Designing a minibinder against an iron-sulfur cluster assembly accessory protein

The target was an iron-sulfur cluster assembly accessory protein from Cytophagales.

Target sequence: MFENLHPVTISARAAEEIQKTMKTKNIPAGYGLRVGVKGGGCGGVSLLIGFDKPKNSDLIYTISDIPVLVDKKHTLYVMGKEVDYYEGEDANGFVFVEPINQIPKEPV

Starting binder sequence: GRLNVEIELKNGEIVDVVVDSDADSFEEFWDEVERVAEEFLKKNGNVSVFAALYDEDDEPIFEAMRIRQRKR

Predicted starting complex, target first:
Amino acid sequence: MFENLHPVTISARAAEEIQKTMKTKNIPAGYGLRVGVKGGGCGGVSLLIGFDKPKNSDLIYTISDIPVLVDKKHTLYVMGKEVDYYEGEDANGFVFVEPINQIPKEPV
Amino acid sequence: GRLNVEIELKNGEIVDVVVDSDADSFEEFWDEVERVAEEFLKKNGNVSVFAALYDEDDEPIFEAMRIRQRKR
């Protein structure tokens, strides 16, 4: 049963930044945070994050008052990832980590 | 459509880049955003990016945010 499964989660820190962005950039009502993938061939996948309208193929759920959109065909690629917000001297921004027991420091 | 890419440099300077775009999917939109940001990564290292693609009525079609991280 996938009805209670959230393939992607959002950390508290990332949720704060997403909520700020939705207000300051005037994201239209009805939009949600799209988490998806690009690529997927021999070179691997790249994770995407942005705001988009829901589609009929989307799995839709809410975290911290943020509607999250994941195209059902992408769920296996994003399953178990968490959106976090990285703050360092080299970069600031959203990253994907494994929840709970591991924080990968994968080079981009 | 009109693609507006807002790039914030590490020093706080904001640069707006506007280009014409015919992207029809979120993936195509994102590819164009990454292409625009790449020039600033080469010159500046880390940047923060917010982008939006607008239709002829200035209504947003896609919006994205992603830091182009550093480095290797």

All structures and binding outcomes described here were computed predictions, not measurements.

The first variant carried E63Y in binder strand 4, where Glu63 lay against target Ile27 and shared a backbone hydrogen bond with target Phe51. Predicted affinity was far higher, and this design became the baseline for further replacements. Tyr63 kept the bond and packed against target Ile27, Pro28, Tyr31 and Phe51, a largely nonpolar patch that probably suited a ring better than a carboxylate. The pose also shifted, and binder Arg68 gained a backbone bond to target Phe94.

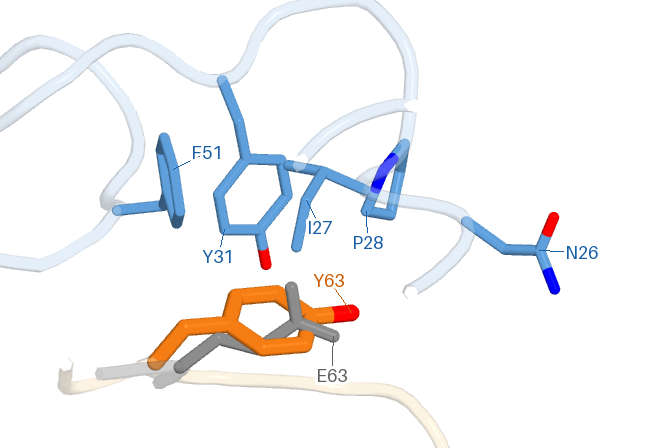
E63Y with target Ile27, Pro28, Tyr31 and Phe51, showing the old side chain in gray, the new in orange and target residues in blue. Only one of the repeated predictions is pictured each time, with dashes for its possible hydrogen bonds; a bond that most other predictions lack is treated as absent in the text.

Next came W30Y and F62A. In binder helix 1, Trp30 had touched target Lys38, Leu48 and Ile49, while Phe62 in strand 4 had rested on target Asp52. The pair raised predicted affinity, and both were carried forward. Tyr30 still met target Lys38 and Leu48, Ala62 only grazed the surface, and binder Phe26 now reached target Asp52. Less bulk may have improved the fit, though neither replacement was tested alone.

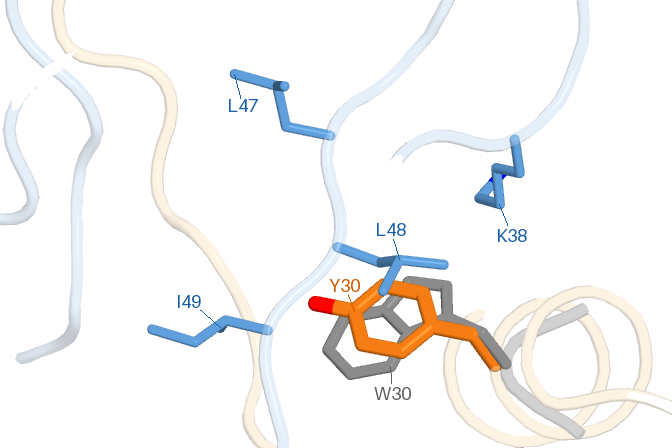
W30Y with target Lys38, Leu48 and Ile49.

I61F and Y63R both altered strand 4, where the backbone of Ile61 bonded to target Tyr31 and Tyr63 covered the nonpolar patch. Predicted affinity was lower, so the baseline stood. Phe61 packed against target Pro28 and Tyr31, but Arg63 made little contact, and in the shifted pose binder Met65 lost its backbone bond to target Ile49. The new ring apparently could not compensate for exchanging the tyrosine for a charged chain.

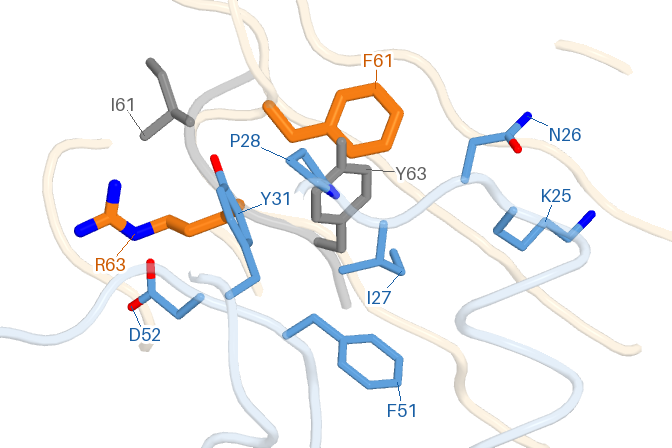
Y63R and I61F near target Ile27, Pro28, Tyr31 and Phe51, with the old binder superimposed on the new pose.

In helix 1, E27M was combined with Y30E. Glu27 had touched target Lys38 and bonded to the backbone of target Gly39, and Tyr30 had spanned target Lys38 and Leu48. This variant had lower predicted affinity and was dropped. Met27 scarcely reached the target, and Glu30 retained only target Leu48, suggesting a looser fit around the lysine.

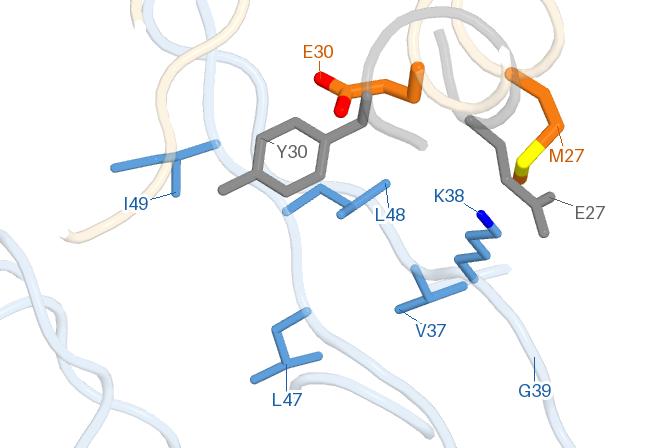
Y30E and E27M with target Lys38, Gly39 and Leu48.

I61V shortened the strand 4 residue whose backbone bonded to target Tyr31. Predicted affinity was essentially unchanged, and the baseline kept isoleucine. Val61 made the same bond, as was reasonable for a main-chain interaction and a similar, beta-branched side chain.

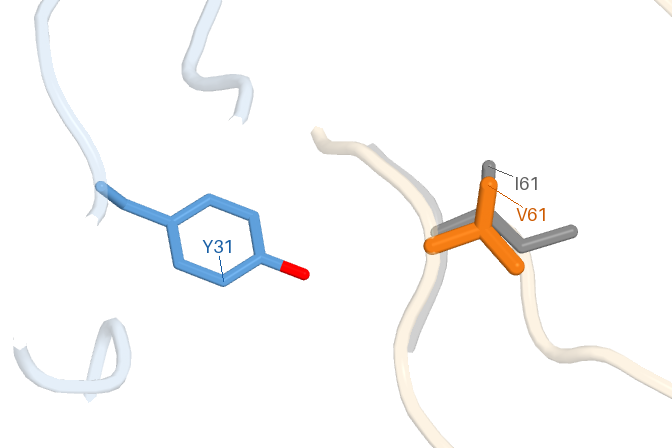
I61V beside target Tyr31.

Another variant paired Y30L with M65H. Tyr30 had contacted target Lys38 and Leu48, while Met65 in strand 4 had lain against target Ile49, Gly50, Phe51 and Phe94, with a backbone bond to Ile49. Predicted affinity fell, and neither was kept. Leu30 missed the lysine, and His65 left the hydrophobic cluster to hydrogen-bond with target Thr21. A polar ring probably suited that cluster poorly, although either replacement could have contributed.

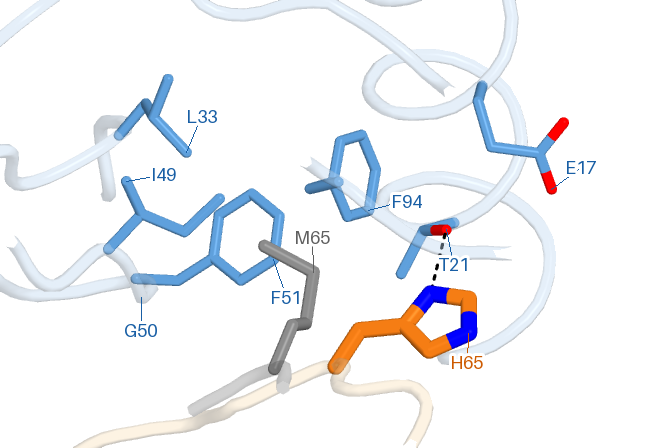
M65H with target Thr21, Ile49, Phe51 and Phe94.

F50L and I67E followed. Binder Phe50, in strand 3, had touched target Thr21 and Lys25, and the binder's loop residue Ile67 had touched target Leu47, Leu48, Ile49 and Phe96. The result was lower predicted affinity, leaving the baseline in place. Leu50 held only target Lys25, Glu67 made little contact, and binder Arg68 lost a salt bridge to target Asp90. Placing a charge beside hydrophobic residues was one likely cost.

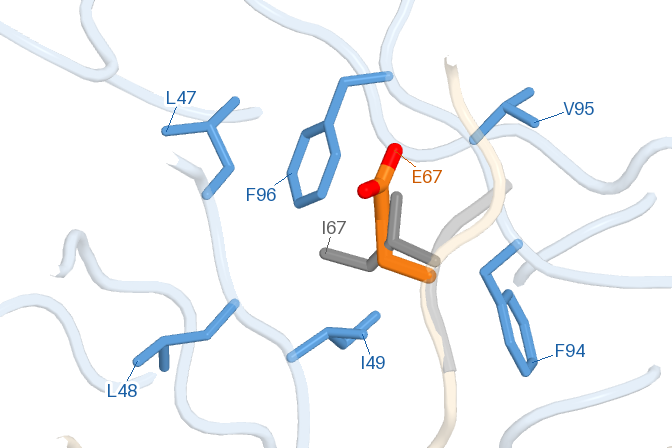
I67E with target Leu47, Ile49, Phe94 and Phe96.

I61W was tried with R70K. Ile61 had supplied its backbone bond to target Tyr31, whereas Arg70 in binder strand 5 had no lasting contact. Predicted affinity stayed about level, and the pair was not adopted. Trp61 lost its bond while Lys70 gained a backbone bond to target Phe96, so the effects may have cancelled.

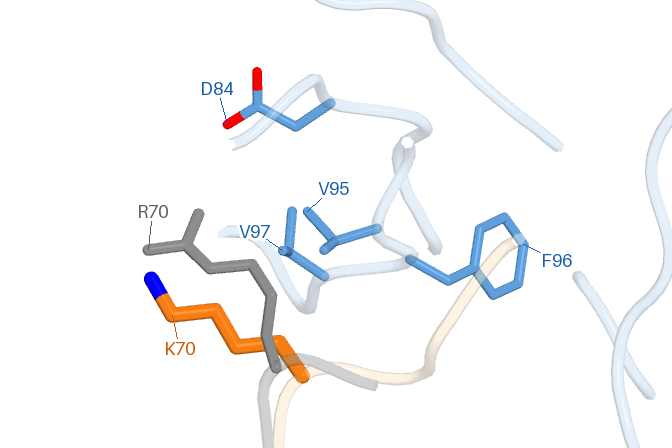
R70K with target Val95, Phe96 and Val97.

N46Y and Y63M changed a binder loop asparagine lying against target Asp90 and Ala91, and the tyrosine on the nonpolar patch. Predicted affinity was far lower, and both were discarded. Tyr46 found no stable partner, and Met63 lost target Tyr31 while keeping the other contacts. The backbone bond between binder Met65 and target Ile49 also disappeared. Losses in separate regions may have added up to the large drop.

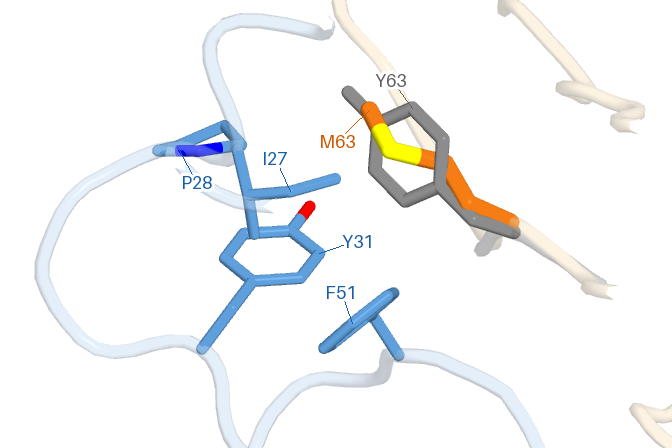
Y63M with target Ile27, Pro28, Tyr31 and Phe51.

F50M, on its own, replaced the strand 3 ring that rested on target Thr21 and Lys25. It lowered predicted affinity, so phenylalanine stayed. Like leucine before it, Met50 touched only target Lys25, suggesting that a broad ring was better able to span both residues of this target helix.

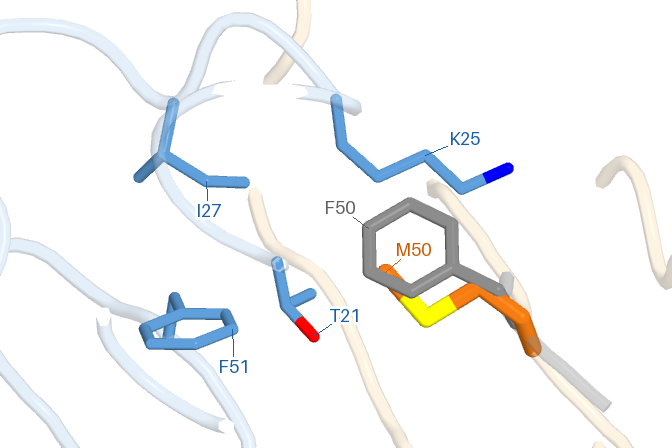
F50M with target Thr21 and Lys25.

The next replacements were F26P and I61N. Phe26 in binder helix 1 had covered target Arg34, Leu48, Gly50 and Asp52, and Ile61 had bonded to target Tyr31. With predicted affinity lower, the baseline was retained. Pro26 had no persistent contact, and Asn61 lost the bond. Removal of the ring's packing surface was a plausible cause, though it was not isolated.

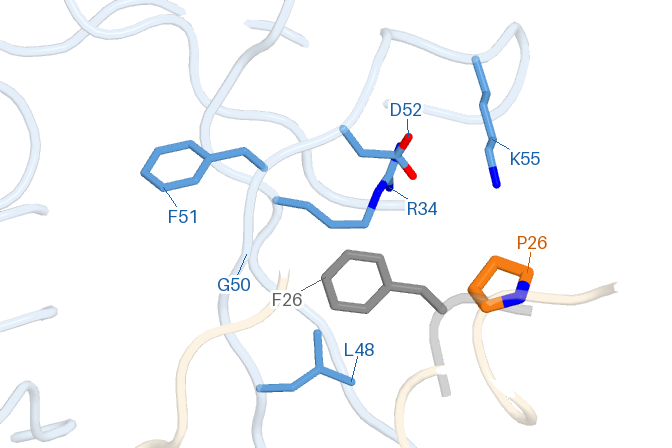
F26P with target Arg34, Leu48, Gly50 and Asp52.

D31E was combined with I67A. Asp31 in helix 1 had formed a salt bridge with target Lys38, and Ile67 had packed against target Leu47, Leu48, Ile49 and Phe96. Predicted affinity was higher, making this the new baseline. Glu31 touched the lysine without a salt bridge, and Ala67 sat against target Phe94 and Phe96. Binder Arg68 gained a backbone bond to target Phe96, and binder Gln69 reached target Leu47. The smaller loop residue may have let strand 5 settle against the target, but the gain belonged to the pair.

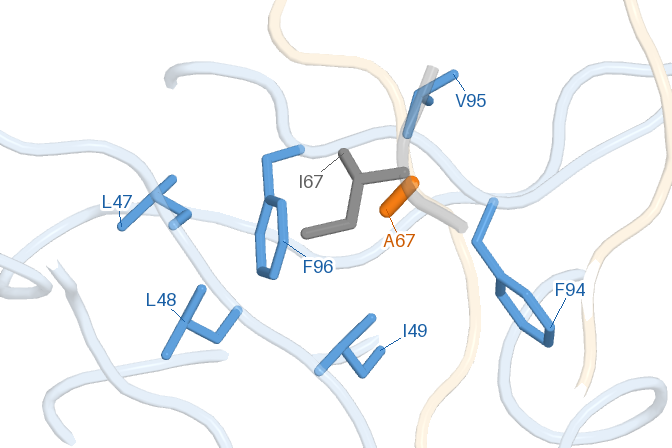
I67A with target Leu47, Ile49, Phe94 and Phe96.

Y30L was then tested alone, removing the helix 1 ring that met target Lys38 and Leu48. Predicted affinity came out lower, and tyrosine remained. Leu30 reached only target Leu48, which binder Phe26 no longer touched, and binder Glu34 lost its salt bridge to target Lys38. The ring therefore seemed to support its neighbors' contacts as well as its own.

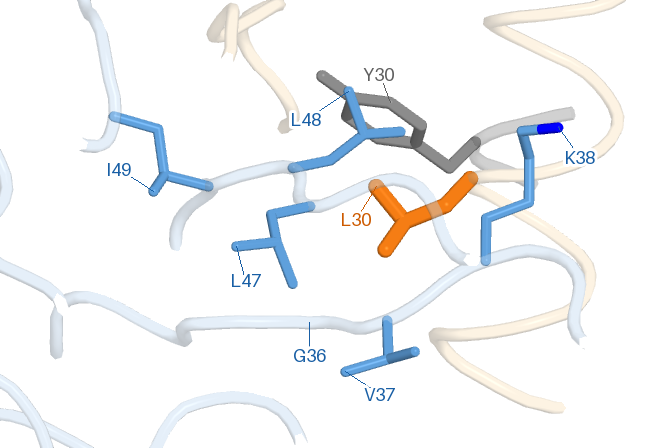
Y30L with target Lys38 and Leu48.

D20I and Q69E involved Asp20 in binder strand 2, which had no regular target contact, and Gln69 in strand 5, which touched target Leu47. Predicted affinity rose, and both entered the baseline. Ile20 remained out of contact and Glu69 still touched the same leucine, so the contacts did not explain the gain.

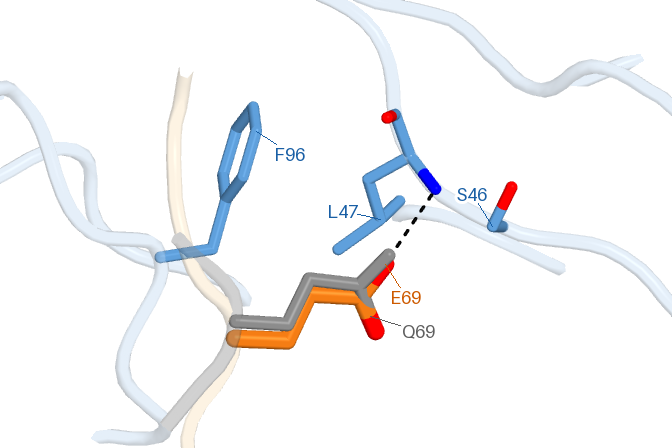
Q69E with target Ser46, Leu47 and Phe96.

A37E replaced a helix 1 alanine that had no sustained contact with the target. The variant showed lower predicted affinity and was set aside. Glu37 also lacked a partner, and the interface offered no evident reason for the decline.

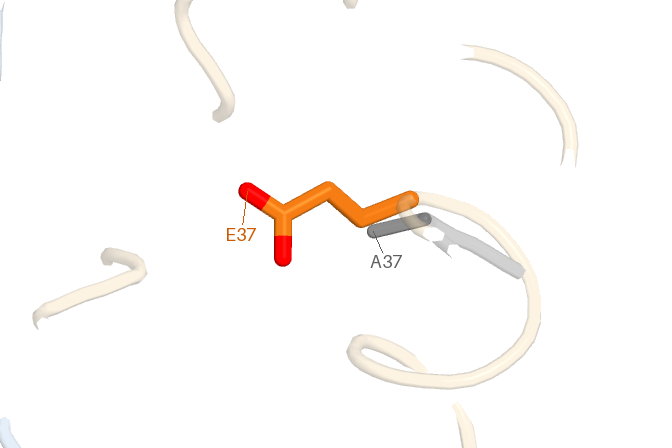
A37E, with no target residue near enough to be shown.

S48D in strand 3 accompanied R66K in a binder loop. Ser48 had only brushed target Asn92, and Arg66 target Phe94. Predicted affinity was lower, and the baseline held. Asp48 had no steady contact and Lys66 remained peripheral, differences too small to account clearly for the result.

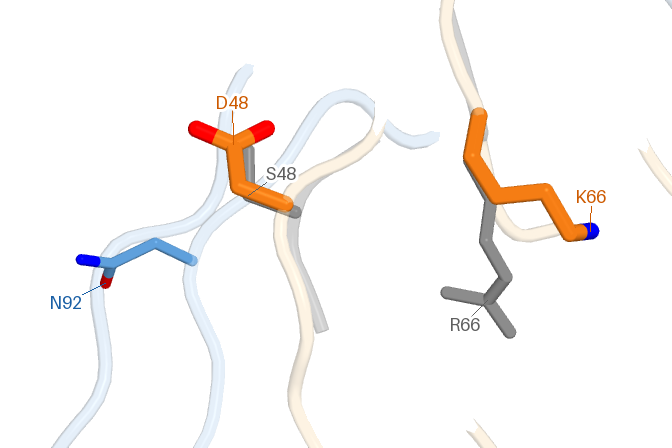
R66K and S48D with target Asn92.

E31D and R70E were made together. Binder Glu31 had touched target Lys38, and binder Arg70 by now lay against target Val97, with a backbone bond to target Phe96. The combination gave lower predicted affinity and was not kept. Asp31 regained its salt bridge, but binder Glu34 lost its packing against that lysine. Glu70 kept the backbone bond and moved onto target Val95. The restored bridge was evidently not enough to offset the other changes.

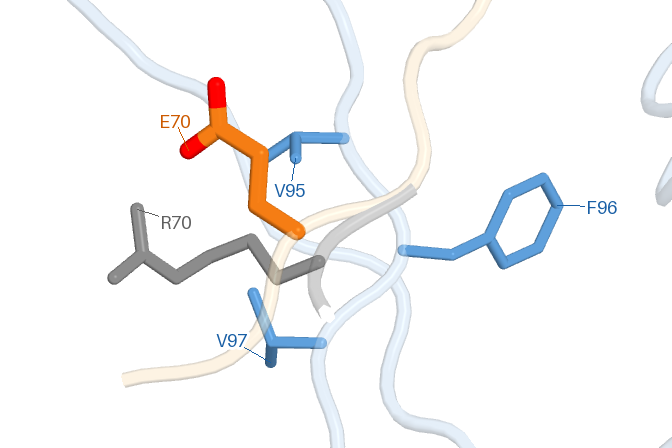
R70E with target Val95, Phe96 and Val97.

F26Y was paired with V47I. Phe26 had covered target Arg34, Leu48, Gly50 and Asp52, while the binder's loop residue Val47 had no stable contact. Predicted affinity hardly moved, and the baseline was left alone. Tyr26 kept all but the glycine contact and Ile47 stayed clear of the target, suggesting that either ring could serve at position 26.

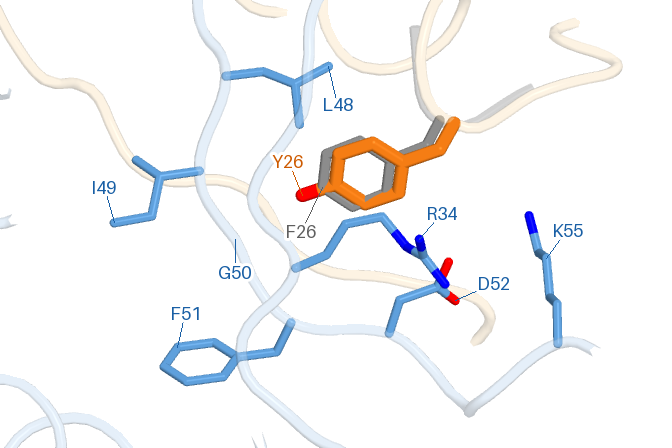
F26Y with target Arg34, Leu48, Gly50 and Asp52.

E34W and I61L replaced the helix 1 glutamate that formed a salt bridge with target Lys38 and the strand 4 isoleucine bonded to target Tyr31. Predicted affinity dropped, and neither was retained. Trp34 made no lasting contact, and Leu61 lost the backbone bond. Because an earlier variant had tolerated losing that bond, the missing charge pair may have mattered more.

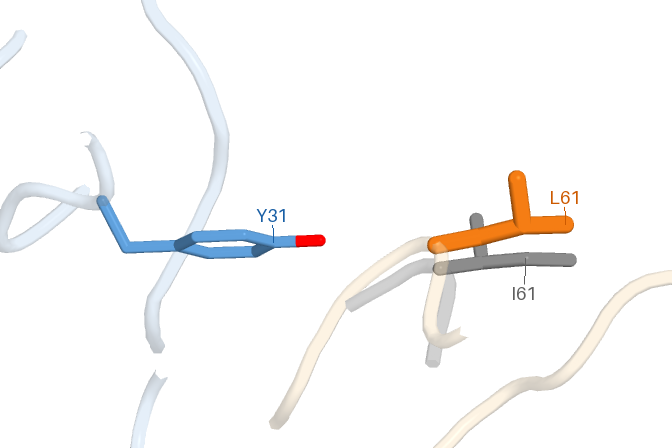
I61L beside target Tyr31.

The best design was thus the baseline reached with D20I and Q69E, which also carried W30Y, D31E, F62A, E63Y and I67A. Its predicted affinity was far higher than that of the starting binder, and its interface was modelled with confidence.

Final binder sequence: GRLNVEIELKNGEIVDVVVISDADSFEEFYEEVERVAEEFLKKNGNVSVFAALYDEDDEPIAYAMRARERKR

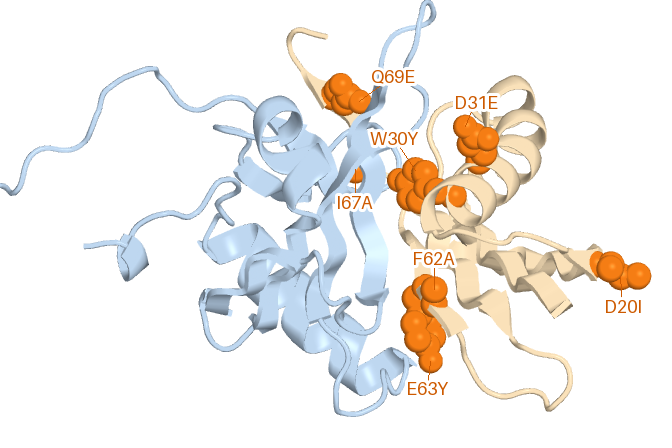
The final complex, with the target in pale blue, the binder in pale orange and side chains that differ from the start as orange spheres.

Overall, the predictions favored a binder that paired its backbone with the target's strands: Tyr63 and Met65 with target Phe51 and Ile49, and Arg68 and Arg70 with the stretch holding target Phe94 and Phe96. The clearest side-chain preference was for tyrosine at binder position 63, against target Ile27, Pro28, Tyr31 and Phe51. Favored designs also had aromatic rings at binder positions 26, 30 and 50, methionine at 65, and acidic helix residues, including Glu34, around target Lys38. A small alanine at binder position 67 was favored in combination with Glu31, and isoleucine or valine served at 61.

The predictions disfavored variants that removed those rings or put charged or strongly polar side chains at binder positions 63, 65 or 67, although much of that evidence came from paired replacements. They also disfavored glutamate at position 37, so even a site without target contacts could not be assumed free to vary.